A single tryptophan stands out among the leucines, polar residues and charges of a largely helical site on ribonuclease VapC from Actinomycetota, the target of this 74-residue minibinder. All structures and binding effects described here are computed, not measured in a laboratory.

Target sequence: MSAQLVVVDSSVAVKWFVHEGENHVPAALDLLQGHLDGVVTLAAPEHLRLEVLNALRYRKLDDVHLLEAADRLDLVQLQWFAVDGALARSAVALSGKYPLTIYDAVFTALAKRLDCDLVTDDRQFAESGACQVRALG

Starting binder: GKEELEEALLKLTVEQIKLILNFAKTIDVKPNYNFAKRVAENLLKSGKKPDPKKEKERKKLIKELFDVVEKKAQ

This is the structural model for those sequences.
């Protein structure tokens, strides 16, 4: 039986690295555990890397810990998708139709391309209706 | 499982094995042999070759990794 595929955004992935001030951390860790166990496959566009690292920078992690987080994020083995021209064009169309930035619309565009849920803790995605959304928690 | 992971890990550099070990130690979920093997196989794509003179060090780190995985599985 193949693993269920879902897209995750930075609101989910940040919770794998920091817990203080974050909601739904147990749900985020359960999702990561399912991924490690092969029960679910977590996918993301490549710019997620920078969003997570930037969020951790704002949480005052120093350079050594940020580099370690970047390595750990690679080792999680997410299914990564390049933000190619087709994905970028889809993100532009979704951003023009729904109240999403282009950066956020890339996540929605990927979920639509893969015909799967976007798992998120950011209510803007659920409110938009731009794709199938599964709230974290 | 464990035997297949060890075979893959012996083909990695000391630095690559240390990355996997630190990951297994610090992640807040339970790593497992199958996942660690997938990580090791991906790192093999780098084409970096292990130093034959550091085989003893690699084996020590691999034992540590197995201990971490087994401890966290409980």
């Amino acid at each position: 039986m193949s693993a269920q595929l879902v897209v995750v955004d930075s609101s989910v992935a940040v919770k794998w690295f920091v817990h203080e001030g974050e909601n739904h951390v147990p749900a985020a860790l359960d999702l990561l555990q399912g991924h490690l166990d092969g029960v679910v496959t977590l996918a993301a566009p490549e710019h997620l890397r920078l969003e997570v690292l930037n969020a951790l920078r704002y949480r005052k992690l120093d350079d050594v810990h940020l580099l370690e987080a970047a390595d750990r994020l690679d080792l999680v083995q997410l299914q990564w998708f390049a933000v190619d021209g087709a994905l970028a064009r889809s993100a532009v169309a979704l951003s023009g139709k729904y109240p999403l930035t282009i950066y956020d619309a890339v996540f929605t565009a990927l979920a639509k391309r893969l015909d799967c849920d976007l798992v998120t803790d950011d209510r803007q995605f659920a409110e938009s209706g731009a794709c199938q959304v599964r709230a974290l928690g | 499982g464990k035997e297949e992971l060890e075979e893959a890990l012996l083909k990695l550099t000391v630095e690559q094995i240390k990355l996997i070990l630190n990951f297994a130690k610090t992640i807040d979920v339970k790593p497992n042999y199958n996942f660690a093997k997938r990580v090791a196989e991906n790192l093999l794509k780098s084409g970096k070759k292990p130093d034959p003179k550091k085989e003893k060090e690699r084996k020590k780190l691999i034992k540590e990794l197995f201990d971490v995985v087994e401890k966290k599985a409980q």

Each variant carries one mutation in the binder and is compared with the template, the best design so far.

## Variant 1: N22K

How would N22K, in helix 2, change the interaction with the target? It is predicted to weaken it. A hydrogen bond to target E68 becomes a salt bridge, and binder L19 gains contact with target L75. These apparent gains leave the decline unexplained.

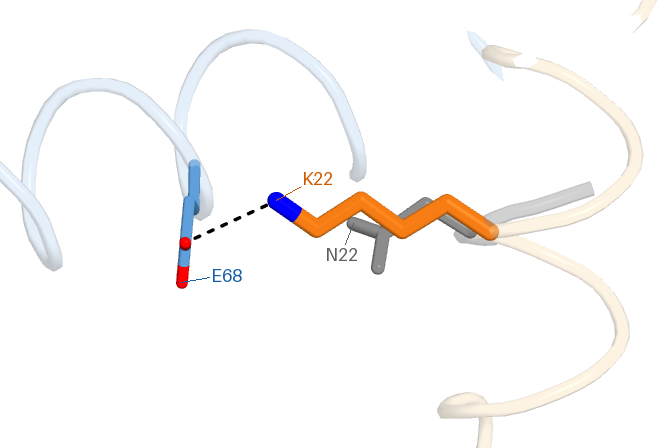
N22K beside target E68, with the old side chain gray, the new one orange and target residues blue. These views use one predicted model apiece and draw its polar contacts as dashes; a bond that most other predictions lack is treated as absent in the text.

## Variant 2: D28P

Does the loop mutation D28P push affinity up or down? Up, in the prediction, and it becomes the template. Proline gives up a hydrogen bond to target H19 but still rests against H19 and L29, while binder L43 reaches target L75. Its ring may steady the loop between helices 2 and 3.

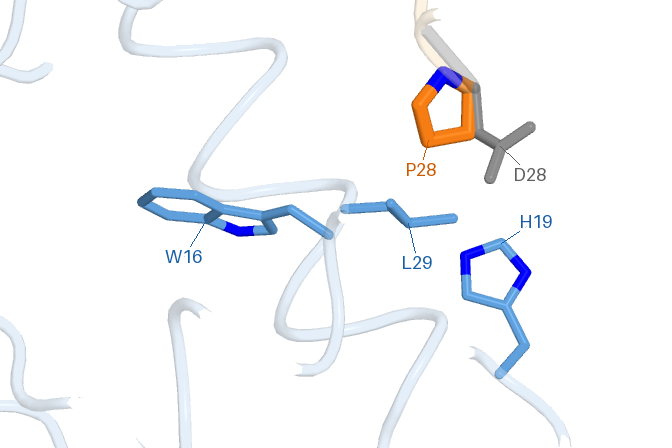
D28P with target W16, H19 and L29.

## Variant 3: P28K

Would you expect P28K to help the binder engage the target? No, it should greatly hinder engagement. Lysine touches the same target residues, H19 and L29, which suggests that proline's advantage lies in restraining the backbone.

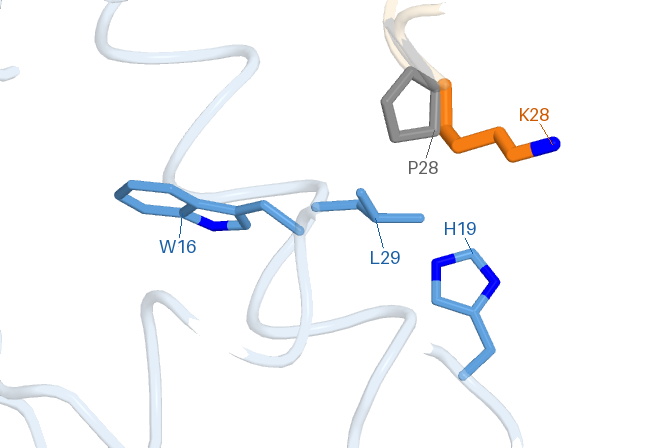
P28K with target W16, H19 and L29.

## Variant 4: F23E

What does F23E, in helix 2, do to recognition of the target? Predicted recognition suffers badly. Phenylalanine lies against target R72, L75 and V76. Glutamate forms a salt bridge with R72 but loses V76. Despite new contacts nearby, a charge seems a poor substitute for a ring on this largely nonpolar patch.

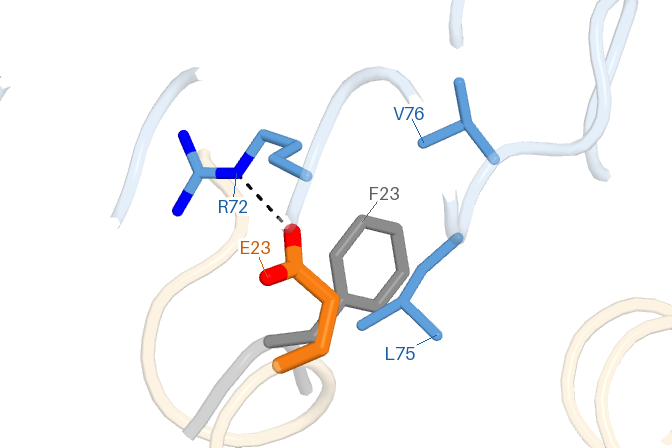
F23E with target R72, L75 and V76.

## Variant 5: R38S

Does R38S, in helix 3, impair binding? No, it improves predicted binding and joins D28P in the template. Arginine's hydrogen bond to the backbone of target L36 gives way to one from serine to target Q77. Binder I27 gains target R72, while binder L43 leaves target L75. A short polar side chain may simply fit better here.

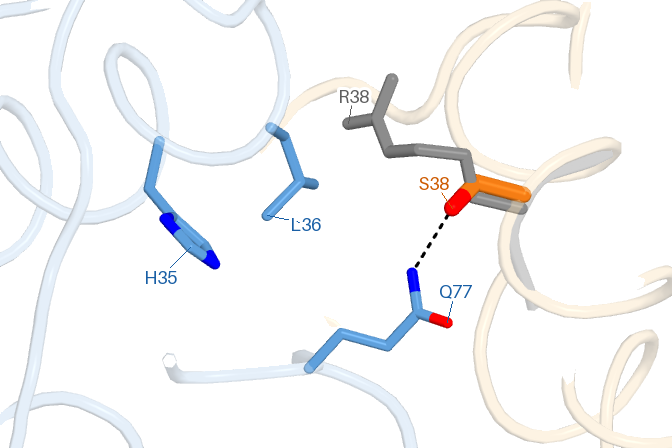
R38S with target H35, L36 and Q77.

## Variant 6: F35Y

Is F35Y, in helix 3, an upgrade or a downgrade for binding? A predicted downgrade. Phenylalanine contacts target L36, V76 and Q77. Tyrosine keeps the first two and hydrogen-bonds to the backbone of L75 and V76, but binder N32 loses its bond to target L36. Making room for the hydroxyl may displace neighboring contacts.

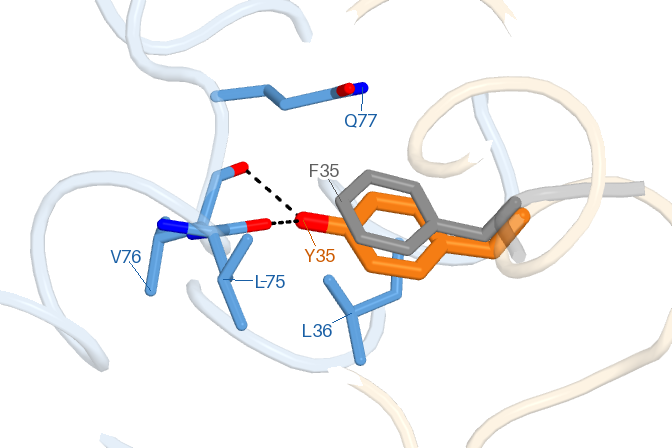
F35Y with target L36, L75, V76 and Q77.

## Variant 7: K30D

How would the loop mutation K30D alter the interaction? It is expected to weaken it severely. The template's K30 hydrogen-bonds through its backbone to target Q33, whereas the variant cannot be placed reliably on the target. Charge reversal is a possible cause, but there are no dependable contacts to confirm it.

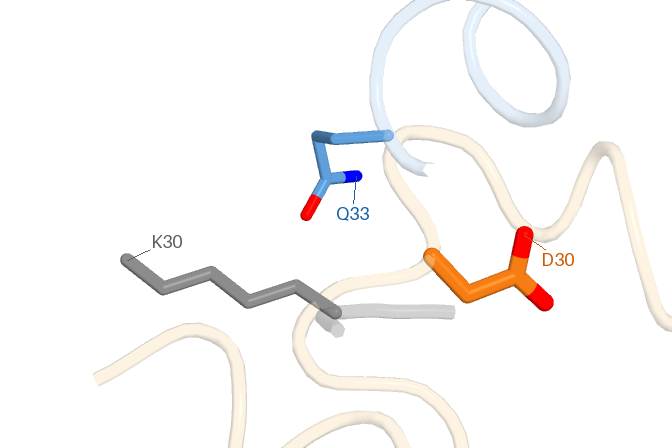
K30D near target Q33, with the variant laid onto the template's pose.

## Variant 8: I27L

Which way does I27L, in the same loop, move affinity? Far down, by prediction. Isoleucine nestles against target L32 and R72, while leucine meets target F17 instead. Binder V29 and F35 also lose contacts. Both side chains are equally large and nonpolar, so shape probably matters.

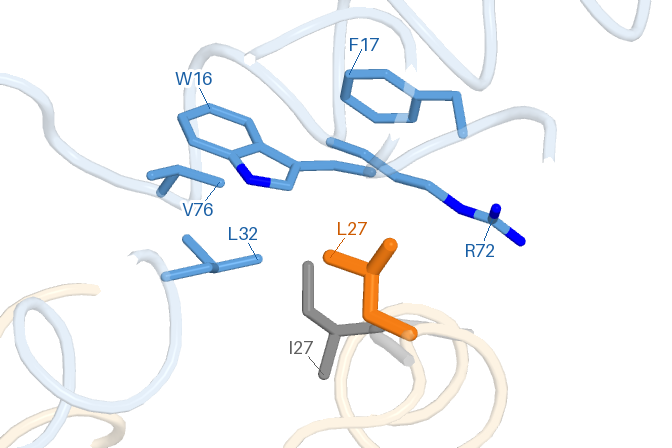
I27L with target W16, F17, L32, R72 and V76.

## Variant 9: K53A

Should K53A, in a later loop, help the binder engage? No, modelled engagement seems unaffected, and the template stays. Neither lysine nor alanine makes lasting contact with the target. Binder V39 loses touch with target Q77, at little apparent cost.

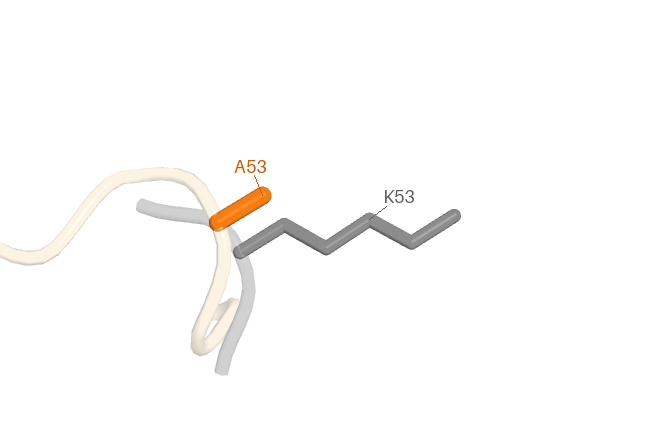
K53A, with no target residue close enough to draw.

## Variant 10: N32D

How does the loop mutation N32D affect recognition? Recognition is predicted to suffer. Asparagine hydrogen-bonds to target D37 and the backbone of target L36. Aspartate lacks the amide donor and brings a negative charge close to D37. That likely outweighs a new contact between binder P31 and target L36.

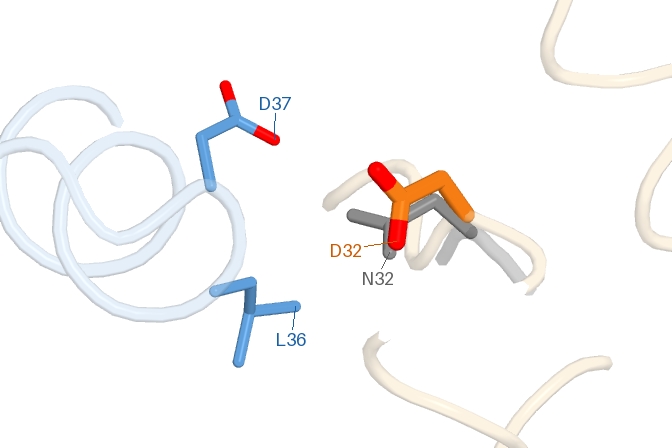
N32D with target L36 and D37.

## Variant 11: V39L

Is binding impaired by V39L, in helix 3? Yes, predicted binding is greatly impaired. Like valine, leucine touches target L75 and Q77, but binder I27 loses target R72 and binder N32 loses its bond to target L36. The extra bulk may shift the binder out of position.

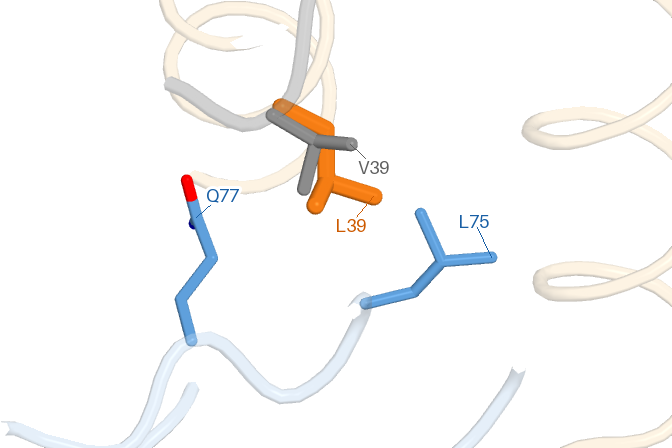
V39L with target L75 and Q77.

## Variant 12: S38H

For binding, is S38H a step up or down? A step down in the model. Serine hydrogen-bonds to target Q77, which histidine only grazes. Binder F35 and V39 lose contacts too. Since serine also outperforms arginine, this position appears to prefer a small side chain.

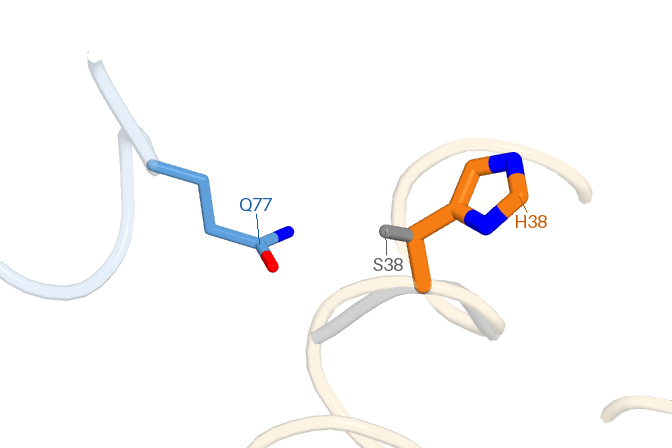
S38H beside target Q77.

## Variant 13: F35S

What would F35S do to the interaction? It would weaken it sharply, the model predicts. Of the ring's target partners, L36, V76 and Q77, serine keeps only L36. Binder T26 and V39 gain backbone hydrogen bonds, but these apparently cannot replace the lost packing.

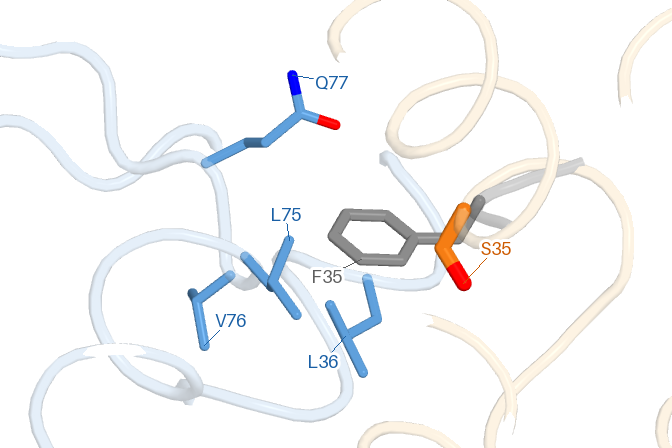
F35S with target L36, L75, V76 and Q77.

## Variant 14: I27Q

Does I27Q raise or lower affinity? It lowers predicted affinity steeply. Isoleucine's fit against target L32 and R72 gives way to a complex with no trustworthy arrangement. Together with I27L, this suggests a need for isoleucine's particular nonpolar shape.

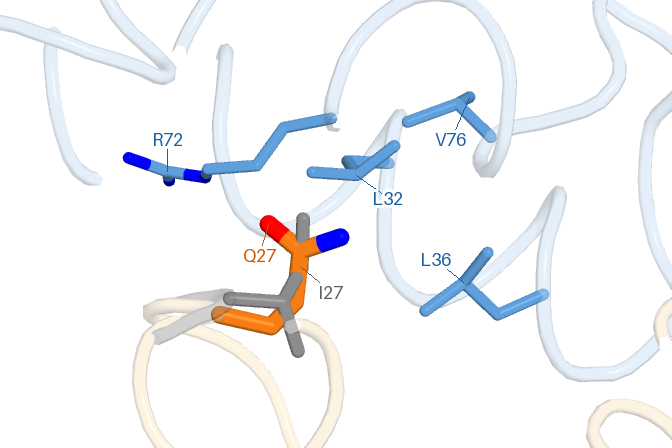
I27Q with target L32, L36, R72 and V76.

## Variant 15: K30E

Would you expect K30E to aid engagement? No, it should hinder it severely. The backbone hydrogen bond to target Q33 survives, and contact with target L75 passes from binder V39 to L19. These changes explain little, but both acidic replacements fare badly, pointing to charge.

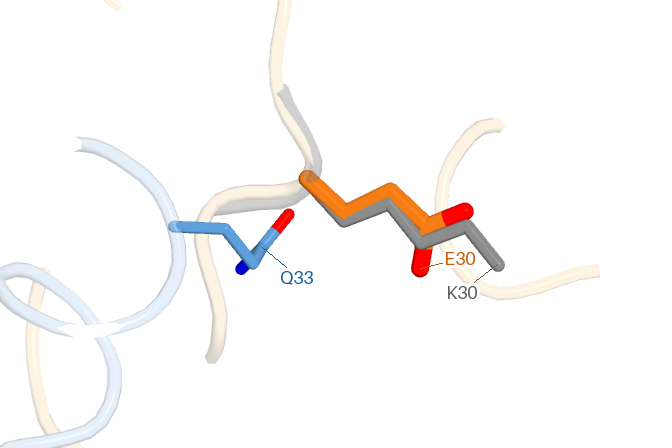
K30E beside target Q33.

## Variant 16: L19Y

What is the effect of L19Y, in helix 2, on recognition? Computed recognition falls markedly. Leucine rests on target D71, and tyrosine adds a hydrogen bond to it and contact with target L75. However, binder I27 loses target R72 and binder V39 loses target Q77, so the large ring may disturb the wider fit.

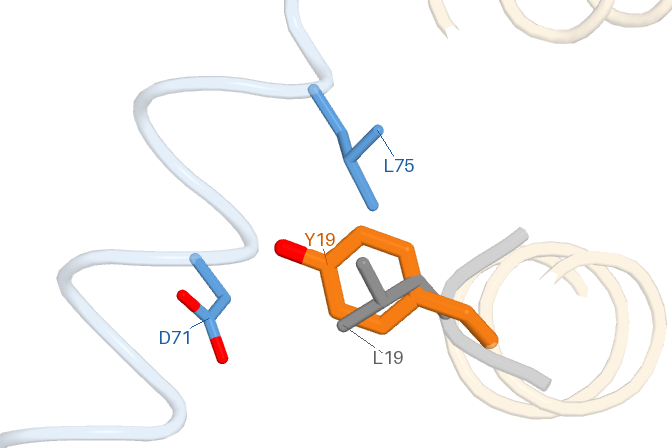
L19Y with target D71 and L75.

## Variant 17: F35H

Does F35H impair binding? No, predicted binding improves, and the template takes on this mutation. Histidine retains phenylalanine's contacts with target L36, V76 and Q77 and hydrogen-bonds to the backbone of target L75. Binder S38 adds a backbone bond to target Q77. Tyrosine also bonds to the target backbone, so histidine's edge probably comes from doing so with a compact ring.

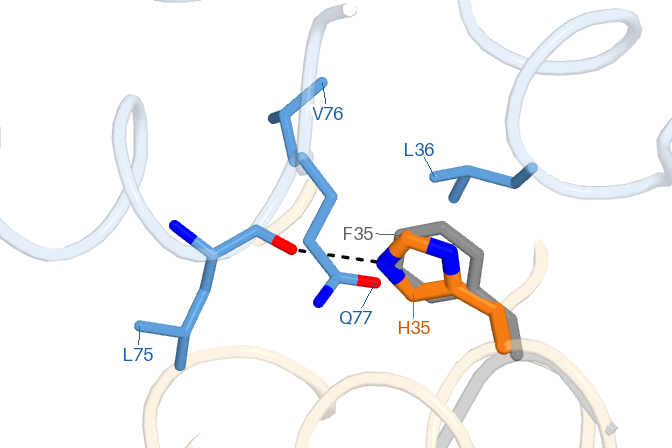
F35H with target L36, L75, V76 and Q77.

## Variant 18: N32Y

Is N32Y an upgrade or a downgrade? A large predicted downgrade. Tyrosine merely leans on target D37, giving up asparagine's hydrogen bonds to it and to target L36. Other contacts rearrange, with gains and losses. As with N32D, losing the amide seems costly.

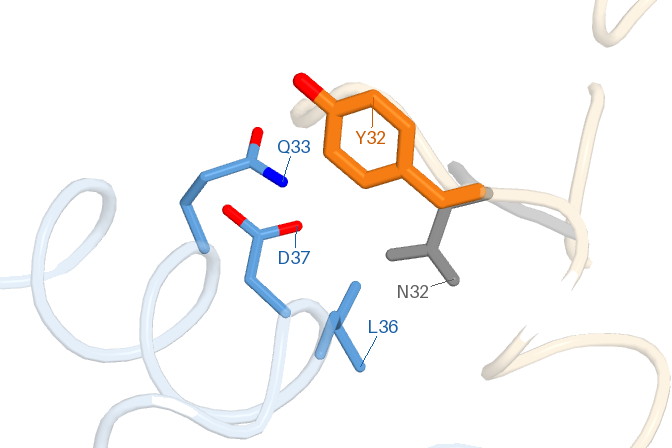
N32Y with target Q33, L36 and D37.

## Variant 19: V29S

How would the loop mutation V29S change the interaction? It is predicted to weaken it greatly. Valine sits among target L29, L32, Q33 and L36, while the serine variant finds no convincing placement. A small polar group probably cannot anchor the loop on these leucines.

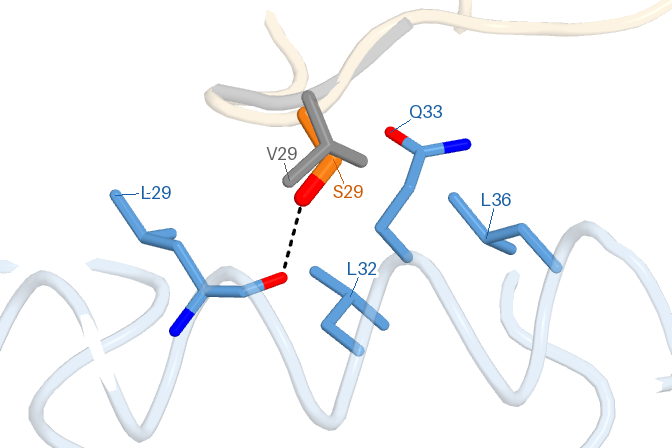
V29S with target L29, L32, Q33 and L36.

## What the target favors

The best design is variant 17, combining D28P, R38S and F35H. Its modelled interface is confident, and it is predicted to bind far better than the starting design.

Final binder: GKEELEEALLKLTVEQIKLILNFAKTIPVKPNYNHAKSVAENLLKSGKKPDPKKEKERKKLIKELFDVVEKKAQ

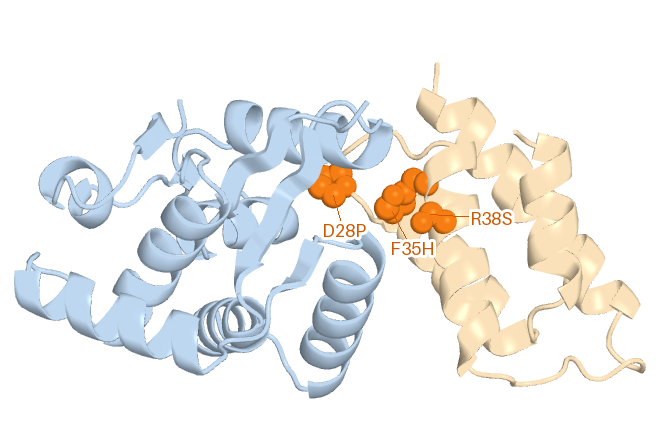
The final complex, with the target pale blue, the binder pale orange and side chains that differ from the start as orange spheres.

The predictions favor close nonpolar packing: binder F23 on target R72, L75 and V76, and binder I27, P28 and V29 along the target's leucine-rich helix. The loop does best with isoleucine's shape at 27, a rigid proline at 28 and a nonpolar side chain at 29.

Polar contacts complete the interface. The favored binder keeps K30, whose backbone bonds to target Q33, and the N32 amide for target L36 and D37. It has a compact hydrogen-bonding ring at 35 and a small serine at 38, facing target Q77.

The predictions argue against acidic residues at binder positions 23, 30 and 32, lysine at 22 or 28, and added bulk at 19, 32, 38 or 39. An extra salt bridge or hydrogen bond is not enough on its own, and appears most useful when the surrounding packing is preserved.